# A helical minibinder against a muconolactone isomerase domain

How do you grip a surface where greasy side chains sit beside exposed backbone and histidines? Nonpolar groups gain from being covered, while polar groups must be repaid for the water they lose. That is the problem posed by our target, a bacterial muconolactone isomerase domain-containing protein.

The target sequence: MARRWHRAEEAAIKFLVLWQLEQSLLSTPMAEAIGRMPGYGAGLEAAGKVIARYHVVGAHGGAWIYDVETHEEFEMLLARAPVFNFARYTVHPLADMDLGATLAAGSTTEGGTTDVGN

The starting binder, of 78 residues: SEKEEILKVILRLIDTMDDFSYIIQILRMAVEKLPFSEDEVLEVKDRIIDAMRERGDSDEAIDEVEEIFARILEKVRR

Modelled complex:
């Protein structure tokens, strides 16, 4: 059986994260933490856990889209962000616009190719 | 001083990283809160542009950095 990894494989959940550096906390440790953000982001992109990263125009921060398997994974990835203690975080859960395709995939079952084994 | 320590971090990051956008963000925040001089800001700019030229960045990319720093310098000159 071929594994069909369509987006309907499901467990992927997406979050838009807006983070804004807290300017009043500016310090040497904060500057060093900001310097580590590119490597943190690149590692998450390579692992498929962040699918887009943007700077927010006119602000000191970013708009990142996370694509993770669970809320627990998401919380852990956020807590590991180098600037987590120096920034305000706002989280927006995202859903697919194409709800019909999502519902069809979620209700298909038996005849399907389920190899979800591994 | 904290300004001097943050300036050291900025200059080190220019020498060790390819992504200057975060470095510029540190400087933008720093000039709002700490007494950076025009000469210190120009030193950061010149080091970034030198690094960009050394790696072959386009004139258009360099012009964008010049424009960003022009706005930073306007804030410092007050």
């Amino acid at each position: 059986m071929a594994r069909r990894w369509h987006r309907a494989e499901e467990a992927a959940i997406k979050f838009l994260v807006l983070w804004q550096l807290e300017q009043s906390l500016l310090s040497t440790p904060m500057a060093e933490a900001i310097g580590r953000m590119p490597g943190y982001g690149a590692g998450l992109e390579a692992a498929g856990k962040v699918i887009a990263r943007y700077h927010v125009v006119g602000a000191h921060g970013g708009a990142w889209i996370y694509d993770v398997e669970t809320h627990e994974e998401f919380e852990m990835l956020l807590a590991r962000a180098p600037v987590f203690n120096f920034a305000r975080y706002t989280v927006h859960p995202l859903a697919d616009m194409d709800l019909g395709a999502t519902l069809a995939a979620g209700s298909t079952t038996e005849g399907g190719t389920t190899d979800v084994g591994n | 001083s904290e300004k001097e320590e943050i300036l050291k971090v900025i200059l080190r990051l220019i020498d060790t990283m390819d992504d200057f956008s975060y470095i510029i963000q540190i400087l933008r925040m720093a000039v709002e809160k700490l007494p950076f001089s025009e000469d210190e800001v120009l030193e950061v700019k010149d080091r970034i542009i030198d690094a960009m030229r050394e790696r072959g960045d386009s004139d258009e990319a360099i012009d964008e950095v010049e424009e960003i720093f022009a706005r930073i310098l306007e804030k410092v000159r007050r």

Two binder helices and their connecting loop meet the target. All structures are computed, and each change in binding reflects how a predictive model rates the interface, with nothing measured. A script picks each mutation and applies it to the running best.

## Helix 2 and the adjoining loop

Trial 1 is R28E, in the binder's helix 2, where arginine only grazes target H60. Predicted binding is stronger, and we keep the mutation. Glutamate settles against H60, and binder Q25 gains a hydrogen bond to target H55, although binder R12 loses its salt bridge to target E32. An acid may be a better neighbor for histidine than a cation is.

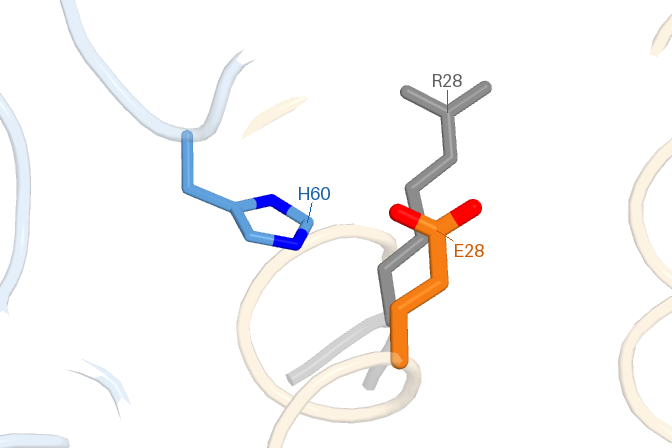
R28E beside target H60, with the old side chain gray, the new one orange and target residues blue. In every panel, a dashed line is a polar contact in that particular model; some don't hold up in repeat predictions, and the text doesn't count them.

Trial 2, D18Q, changes a loop aspartate with no lasting target contact. Predicted binding holds level, so aspartate stays. Glutamine finds no steady partner either, which probably explains the indifference.

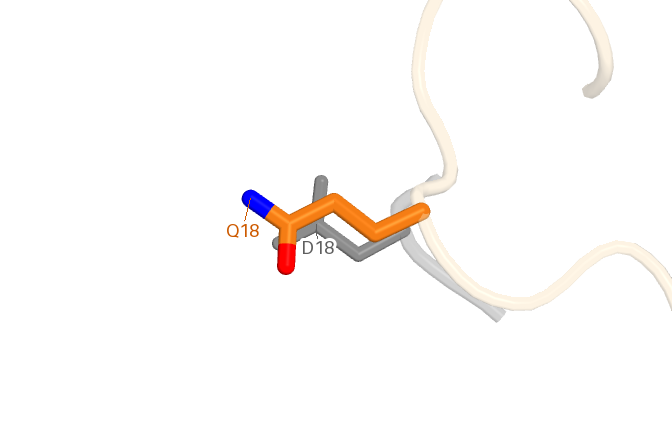
D18Q, with no target residue near enough to draw.

In trial 3, S21E replaces a helix 2 serine that hydrogen-bonds to target H55. The model predicts stronger binding, and the running best now carries R28E/S21E. Glutamate rests against H55, while binder D19 picks up a hydrogen bond to it. Again, a histidine seems to welcome acidic company.

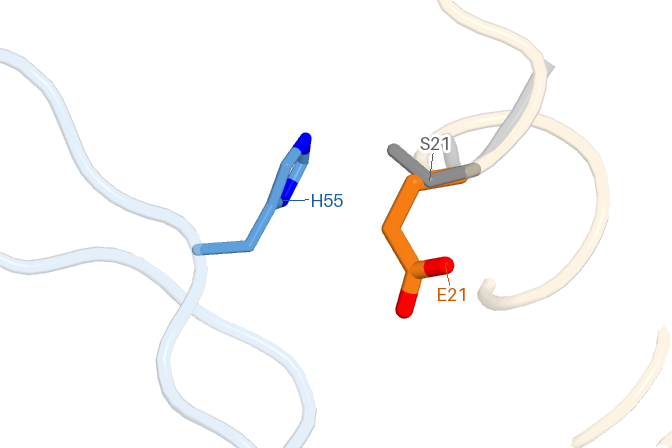
S21E with target H55.

## Facing the target's helices

Trial 4 makes L13M in helix 1, where leucine lies over target G35. Predicted binding is far weaker. Methionine still covers G35, but binder M29 loses touch with target L26. Glycine leaves a shallow surface that branched leucine may fit better, though the contacts hardly explain so large a drop.

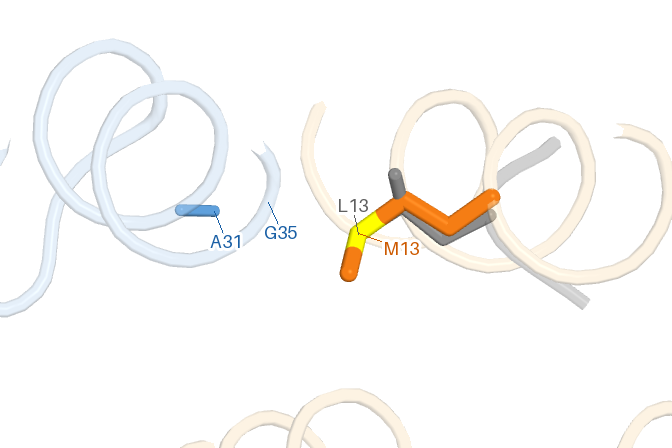
L13M with target A31 and G35.

Trial 5 is I26A, at a helix 2 isoleucine seated on target A31 and I34. Binding is much weaker in the prediction. The model cannot place this binder with confidence, plausibly because a lone methyl group leaves the nonpolar patch unfilled.

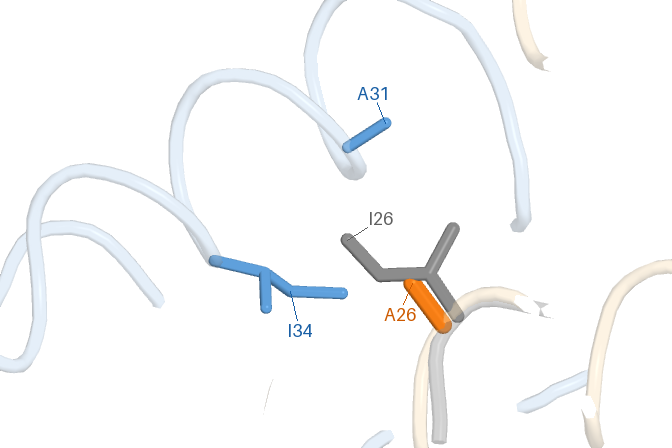
I26A with target A31 and I34.

For trial 6, K33W replaces a helix 2 lysine that hydrogen-bonds to the backbone of target S24 and L26. Predicted binding weakens sharply. Tryptophan leans on target Q23 and S24, while binder D19 loses its bond to target H55 and binder Q25 comes off target H60. The bulky ring may shift the whole helix.

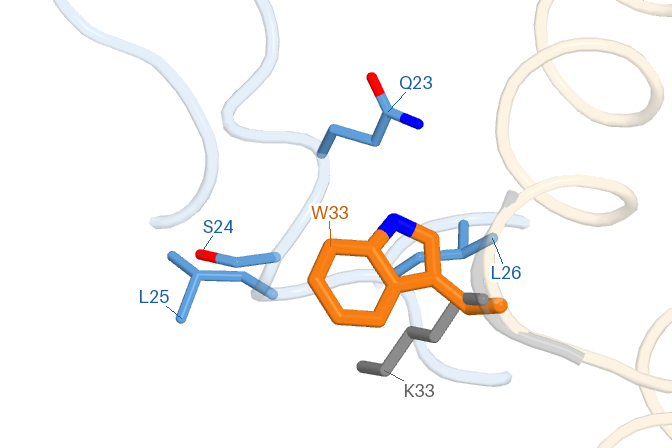
K33W with target Q23, S24, L25 and L26.

Trial 7, M17Y, concerns the loop methionine resting on target P38. The result is weaker predicted binding. Tyrosine keeps P38 and adds packing and a backbone hydrogen bond at target G35, while binder M29 leaves target L26. Perhaps the rigid ring fits awkwardly; extra contacts need not mean a better interface.

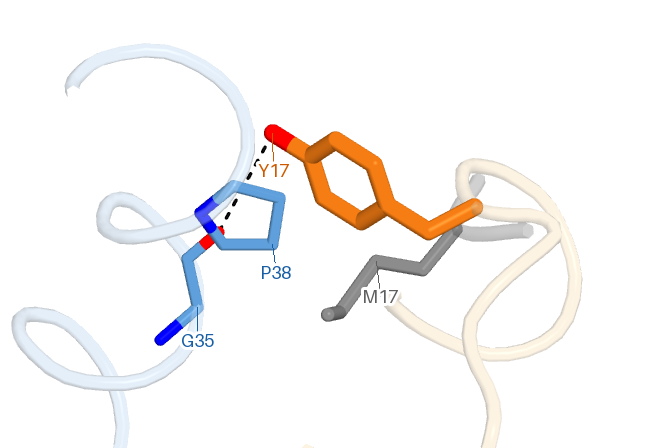
M17Y with target G35 and P38.

In trial 8, E2N changes a glutamate at the start of helix 1 that lies against target S27 and hydrogen-bonds to target T28, including its backbone. Predicted binding comes out weaker. Asparagine merely brushes T28, and binder K33 loses its bond to the target L26 backbone. Either reach or charge could be missing.

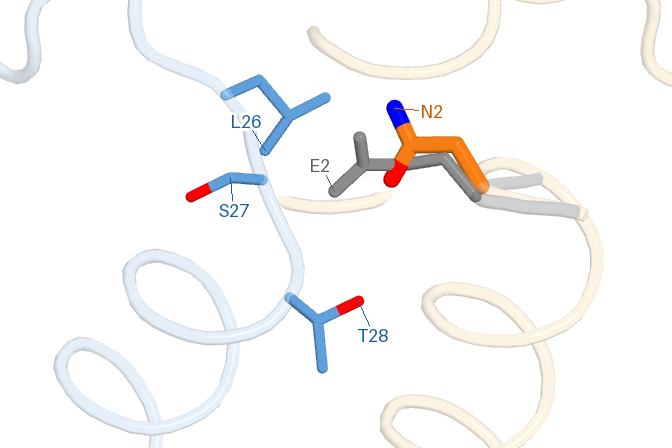
E2N with target L26, S27 and T28.

Trial 9, E2Q, replaces that same T28-bonded glutamate with its amide. This too is predicted to bind more weakly. Glutamine only skims target L26, S27 and T28, and binder M29 loses target L26. Since length is preserved, the carboxylate probably matters, as a strong hydrogen-bond acceptor near the start of a target helix.

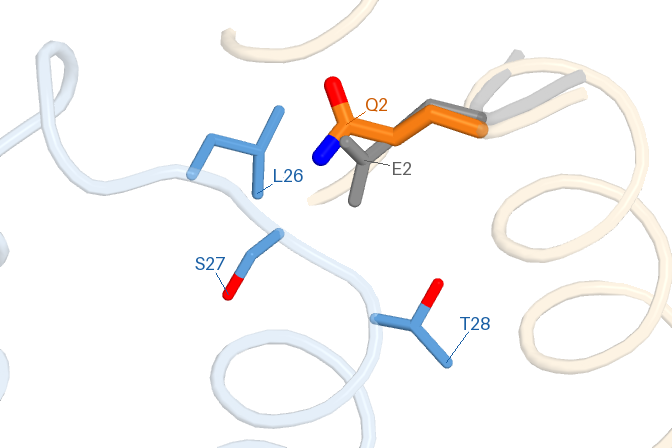
E2Q with target L26, S27 and T28.

Trial 10 brings I26M to the isoleucine on target A31 and I34. We get far weaker predicted binding. Methionine touches both, although binder M29 again loses target L26. Being nonpolar seems insufficient here, and a compact, branched shape may count.

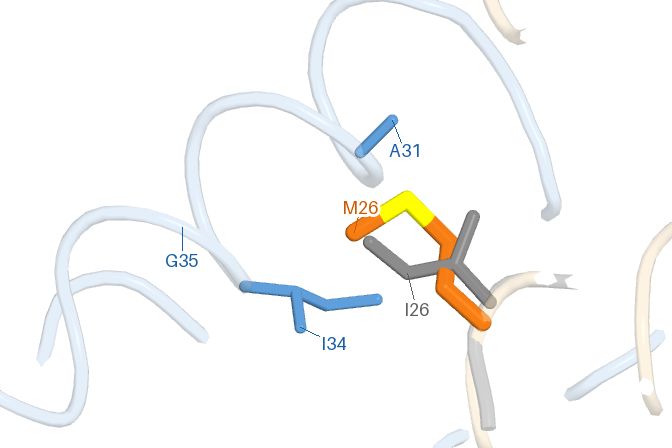
I26M with target A31, I34 and G35.

## Along the polar edges

Trial 11 is Q25S, in helix 2. The glutamine currently lies against target H60 and hydrogen-bonds to target H55 and the backbone of target G61. Predicted binding strengthens, making R28E/S21E/Q25S the running best. Serine both touches H60 and hydrogen-bonds to it. A short side chain may make its bond with less crowding and less flexibility to surrender.

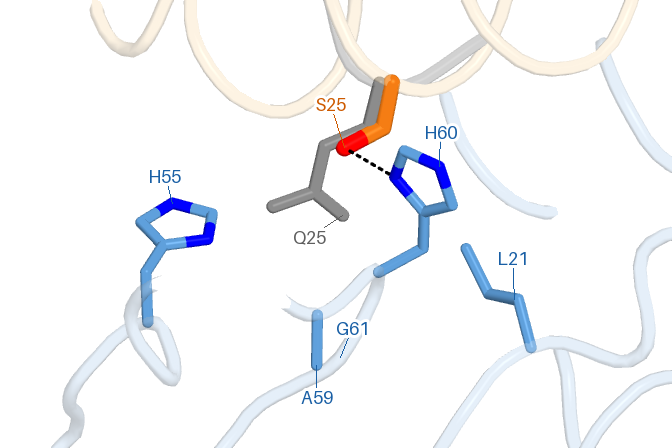
Q25S with target L21, H55, A59, H60 and G61.

Trial 12, K33M, removes the amine that bonds to the backbone of target S24 and L26. Predicted binding is essentially unchanged, and lysine stays. Methionine sits only loosely by target Q23, S24 and L26, while binder E2 gains a hydrogen bond to target T28. Lysine's bonds thus look dispensable, suggesting that tryptophan's trouble was bulk.

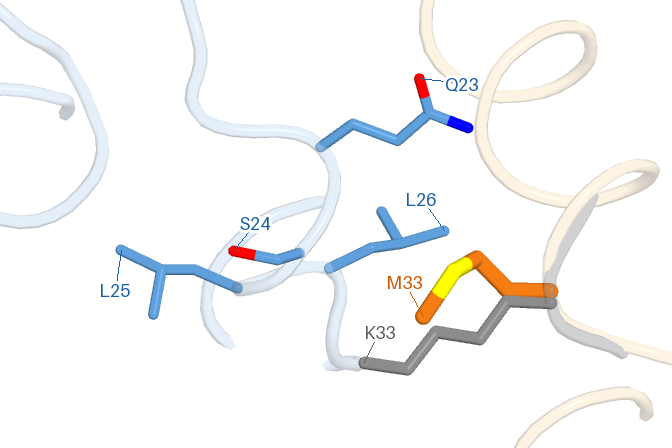
K33M with target Q23, S24, L25 and L26.

With trial 13, E2K reverses the charge that lies against target S27 and bonds to the target T28 backbone. The model expects weaker binding. Lysine keeps S27 but bonds to the target L26 backbone instead; binder E5 gains a bond to T28, and binder E32 meets target Q23. These apparently cannot make up for the lost carboxylate.

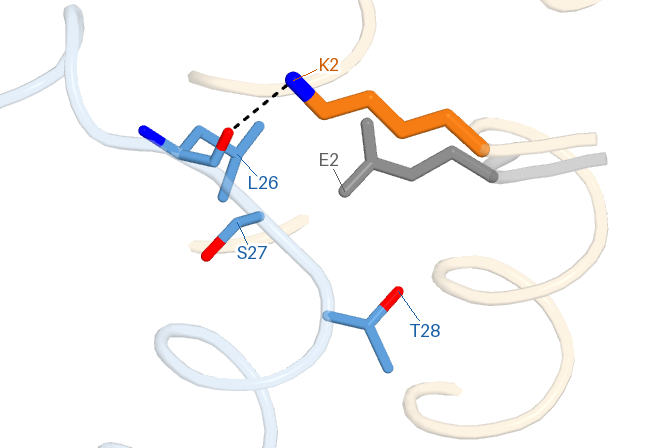
E2K with target L26, S27 and T28.

Trial 14 is I6F, where a helix 1 isoleucine nestles against target L26, S27 and T28. Predicted binding becomes much weaker. Phenylalanine extends to target A31 and the salt bridge from binder R12 returns, but binder E2 loses its hold on S27 and the T28 backbone, and binder K33 moves its backbone bond from target L26 to Q23. The ring probably wedges its neighbors out of place.

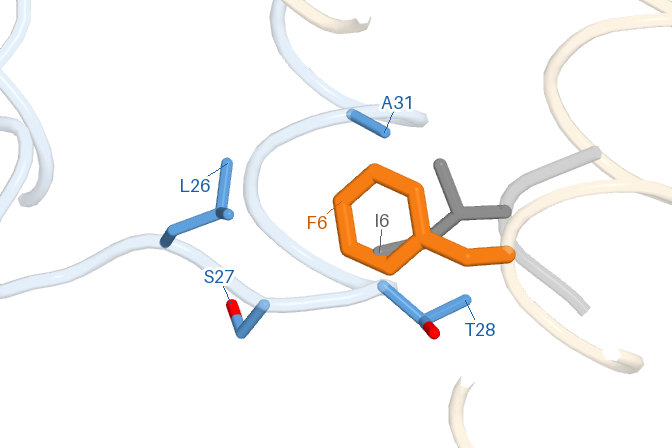
I6F with target L26, S27, T28 and A31.

## Around the target's histidines

In trial 15, S25A removes the hydroxyl that bonds to target H60. Binding is predicted to be weaker. Alanine still touches H60 but cannot hydrogen-bond, so serine's advantage likely combines small size with that bond.

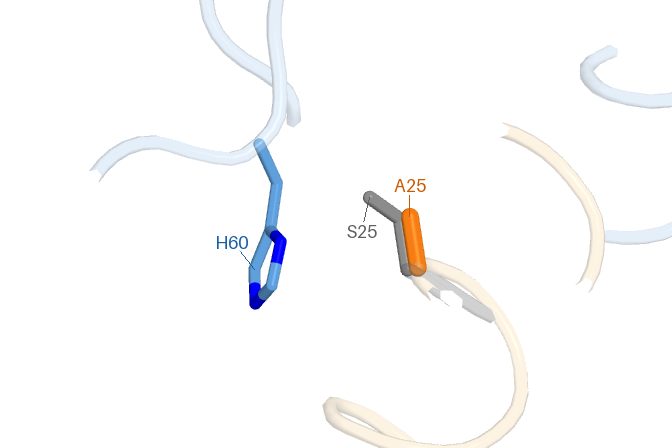
S25A with target H60.

Trial 16, D19S, shortens the loop aspartate that touches and hydrogen-bonds to target H55. The prediction is for weaker binding. Serine makes no steady target contact, presumably lacking the reach and charge to hold the histidine.

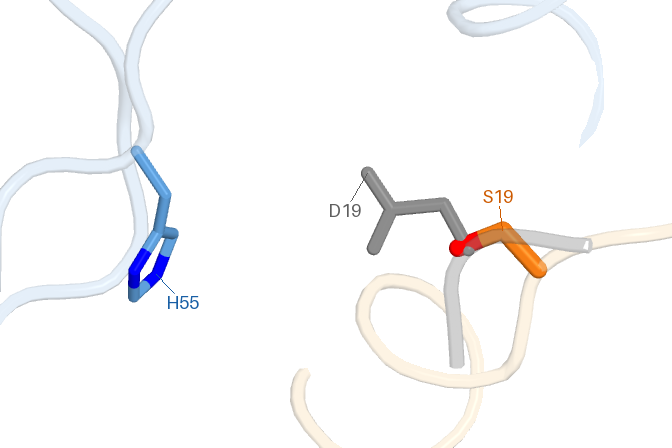
D19S with target H55.

Trial 17 applies E21L to the glutamate resting on target H55. Predicted binding weakens. Leucine lies against H55 too, so contact alone seems insufficient. Because glutamate also beats serine, its charge is the likely asset.

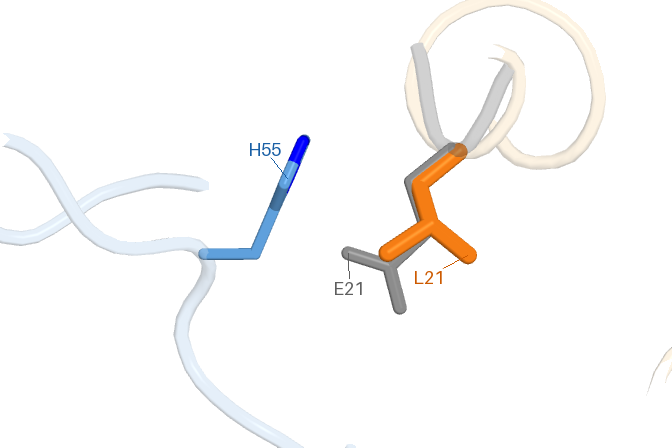
E21L with target H55.

## The binder's isoleucines

Trial 18, I26L, swaps the isoleucine on target A31 and I34 for its isomer. Predicted binding stays about the same, and isoleucine is retained. Leucine keeps both partners, supporting the case for a branched side chain of this size. Target L26 gains packing from binder K33 and loses it from binder M29, so that recurring loss is a poor explanation for earlier drops.

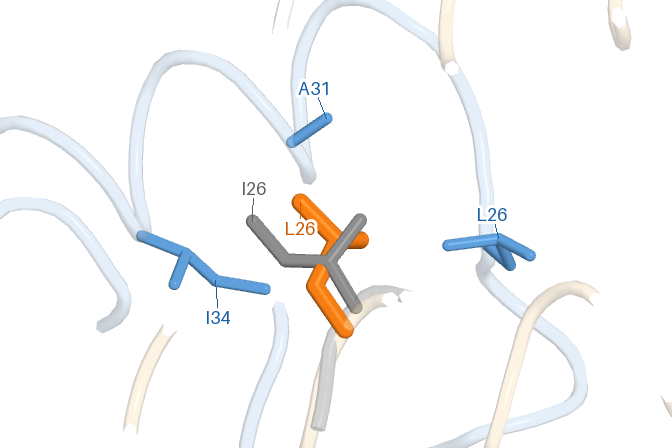
I26L with target L26, A31 and I34.

Trial 19 is I6S, at the isoleucine against target L26, S27 and T28. Far weaker binding is predicted. No reliable placement of the binder emerges, probably because small, polar serine removes a nonpolar anchor. Taken with phenylalanine, this suggests a narrow window of size.

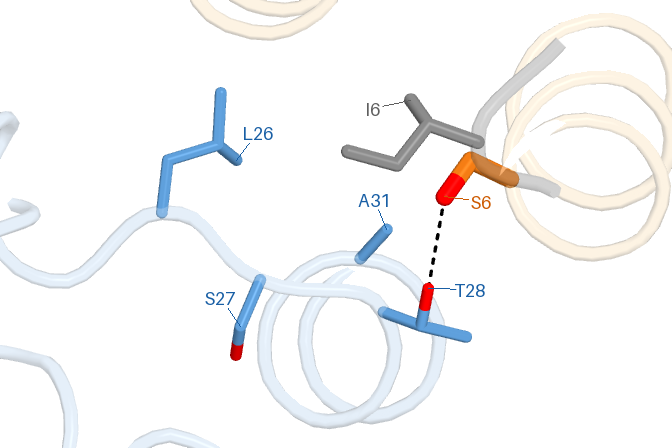
I6S with target L26, S27, T28 and A31.

## What this target wants

The best design overall carries S21E/Q25S/R28E, with a confidently modelled interface and far stronger predicted binding than the start.

Its sequence: SEKEEILKVILRLIDTMDDFEYIISILEMAVEKLPFSEDEVLEVKDRIIDAMRERGDSDEAIDEVEEIFARILEKVRR

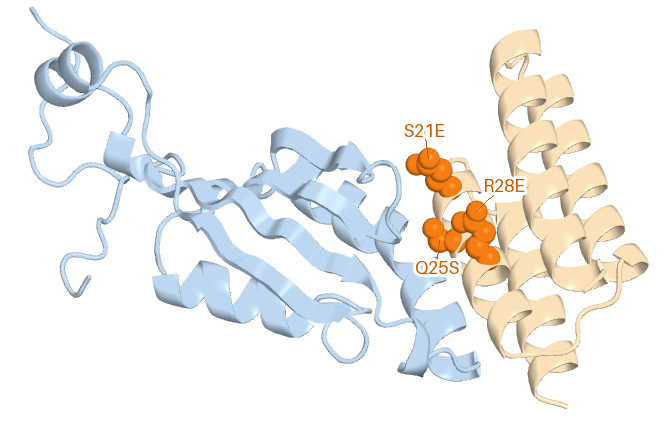
The final complex, with the target pale blue, the binder pale orange and side chains that differ from the start as orange spheres.

The predictions favor medium-sized, branched, nonpolar side chains against the target's helical face: isoleucine at binder position 6, leucine at 13, and isoleucine or leucine at 26. Binder Y22 and M29 also pack broadly, but no trial tests them.

Around the histidines, they favor acids and a small hydroxyl: binder D19 and E21 by target H55, and binder S25 and E28 by target H60. Binder position 2 does best with glutamate, facing the target T28 backbone.

The model disfavors aromatic rings at binder positions 6, 17 and 33, small side chains at 6 and 26, methionine at 13 and 26, and the loss of the acid at 2, 19 or 21. Whether any of these designs really binds remains a question for experiment.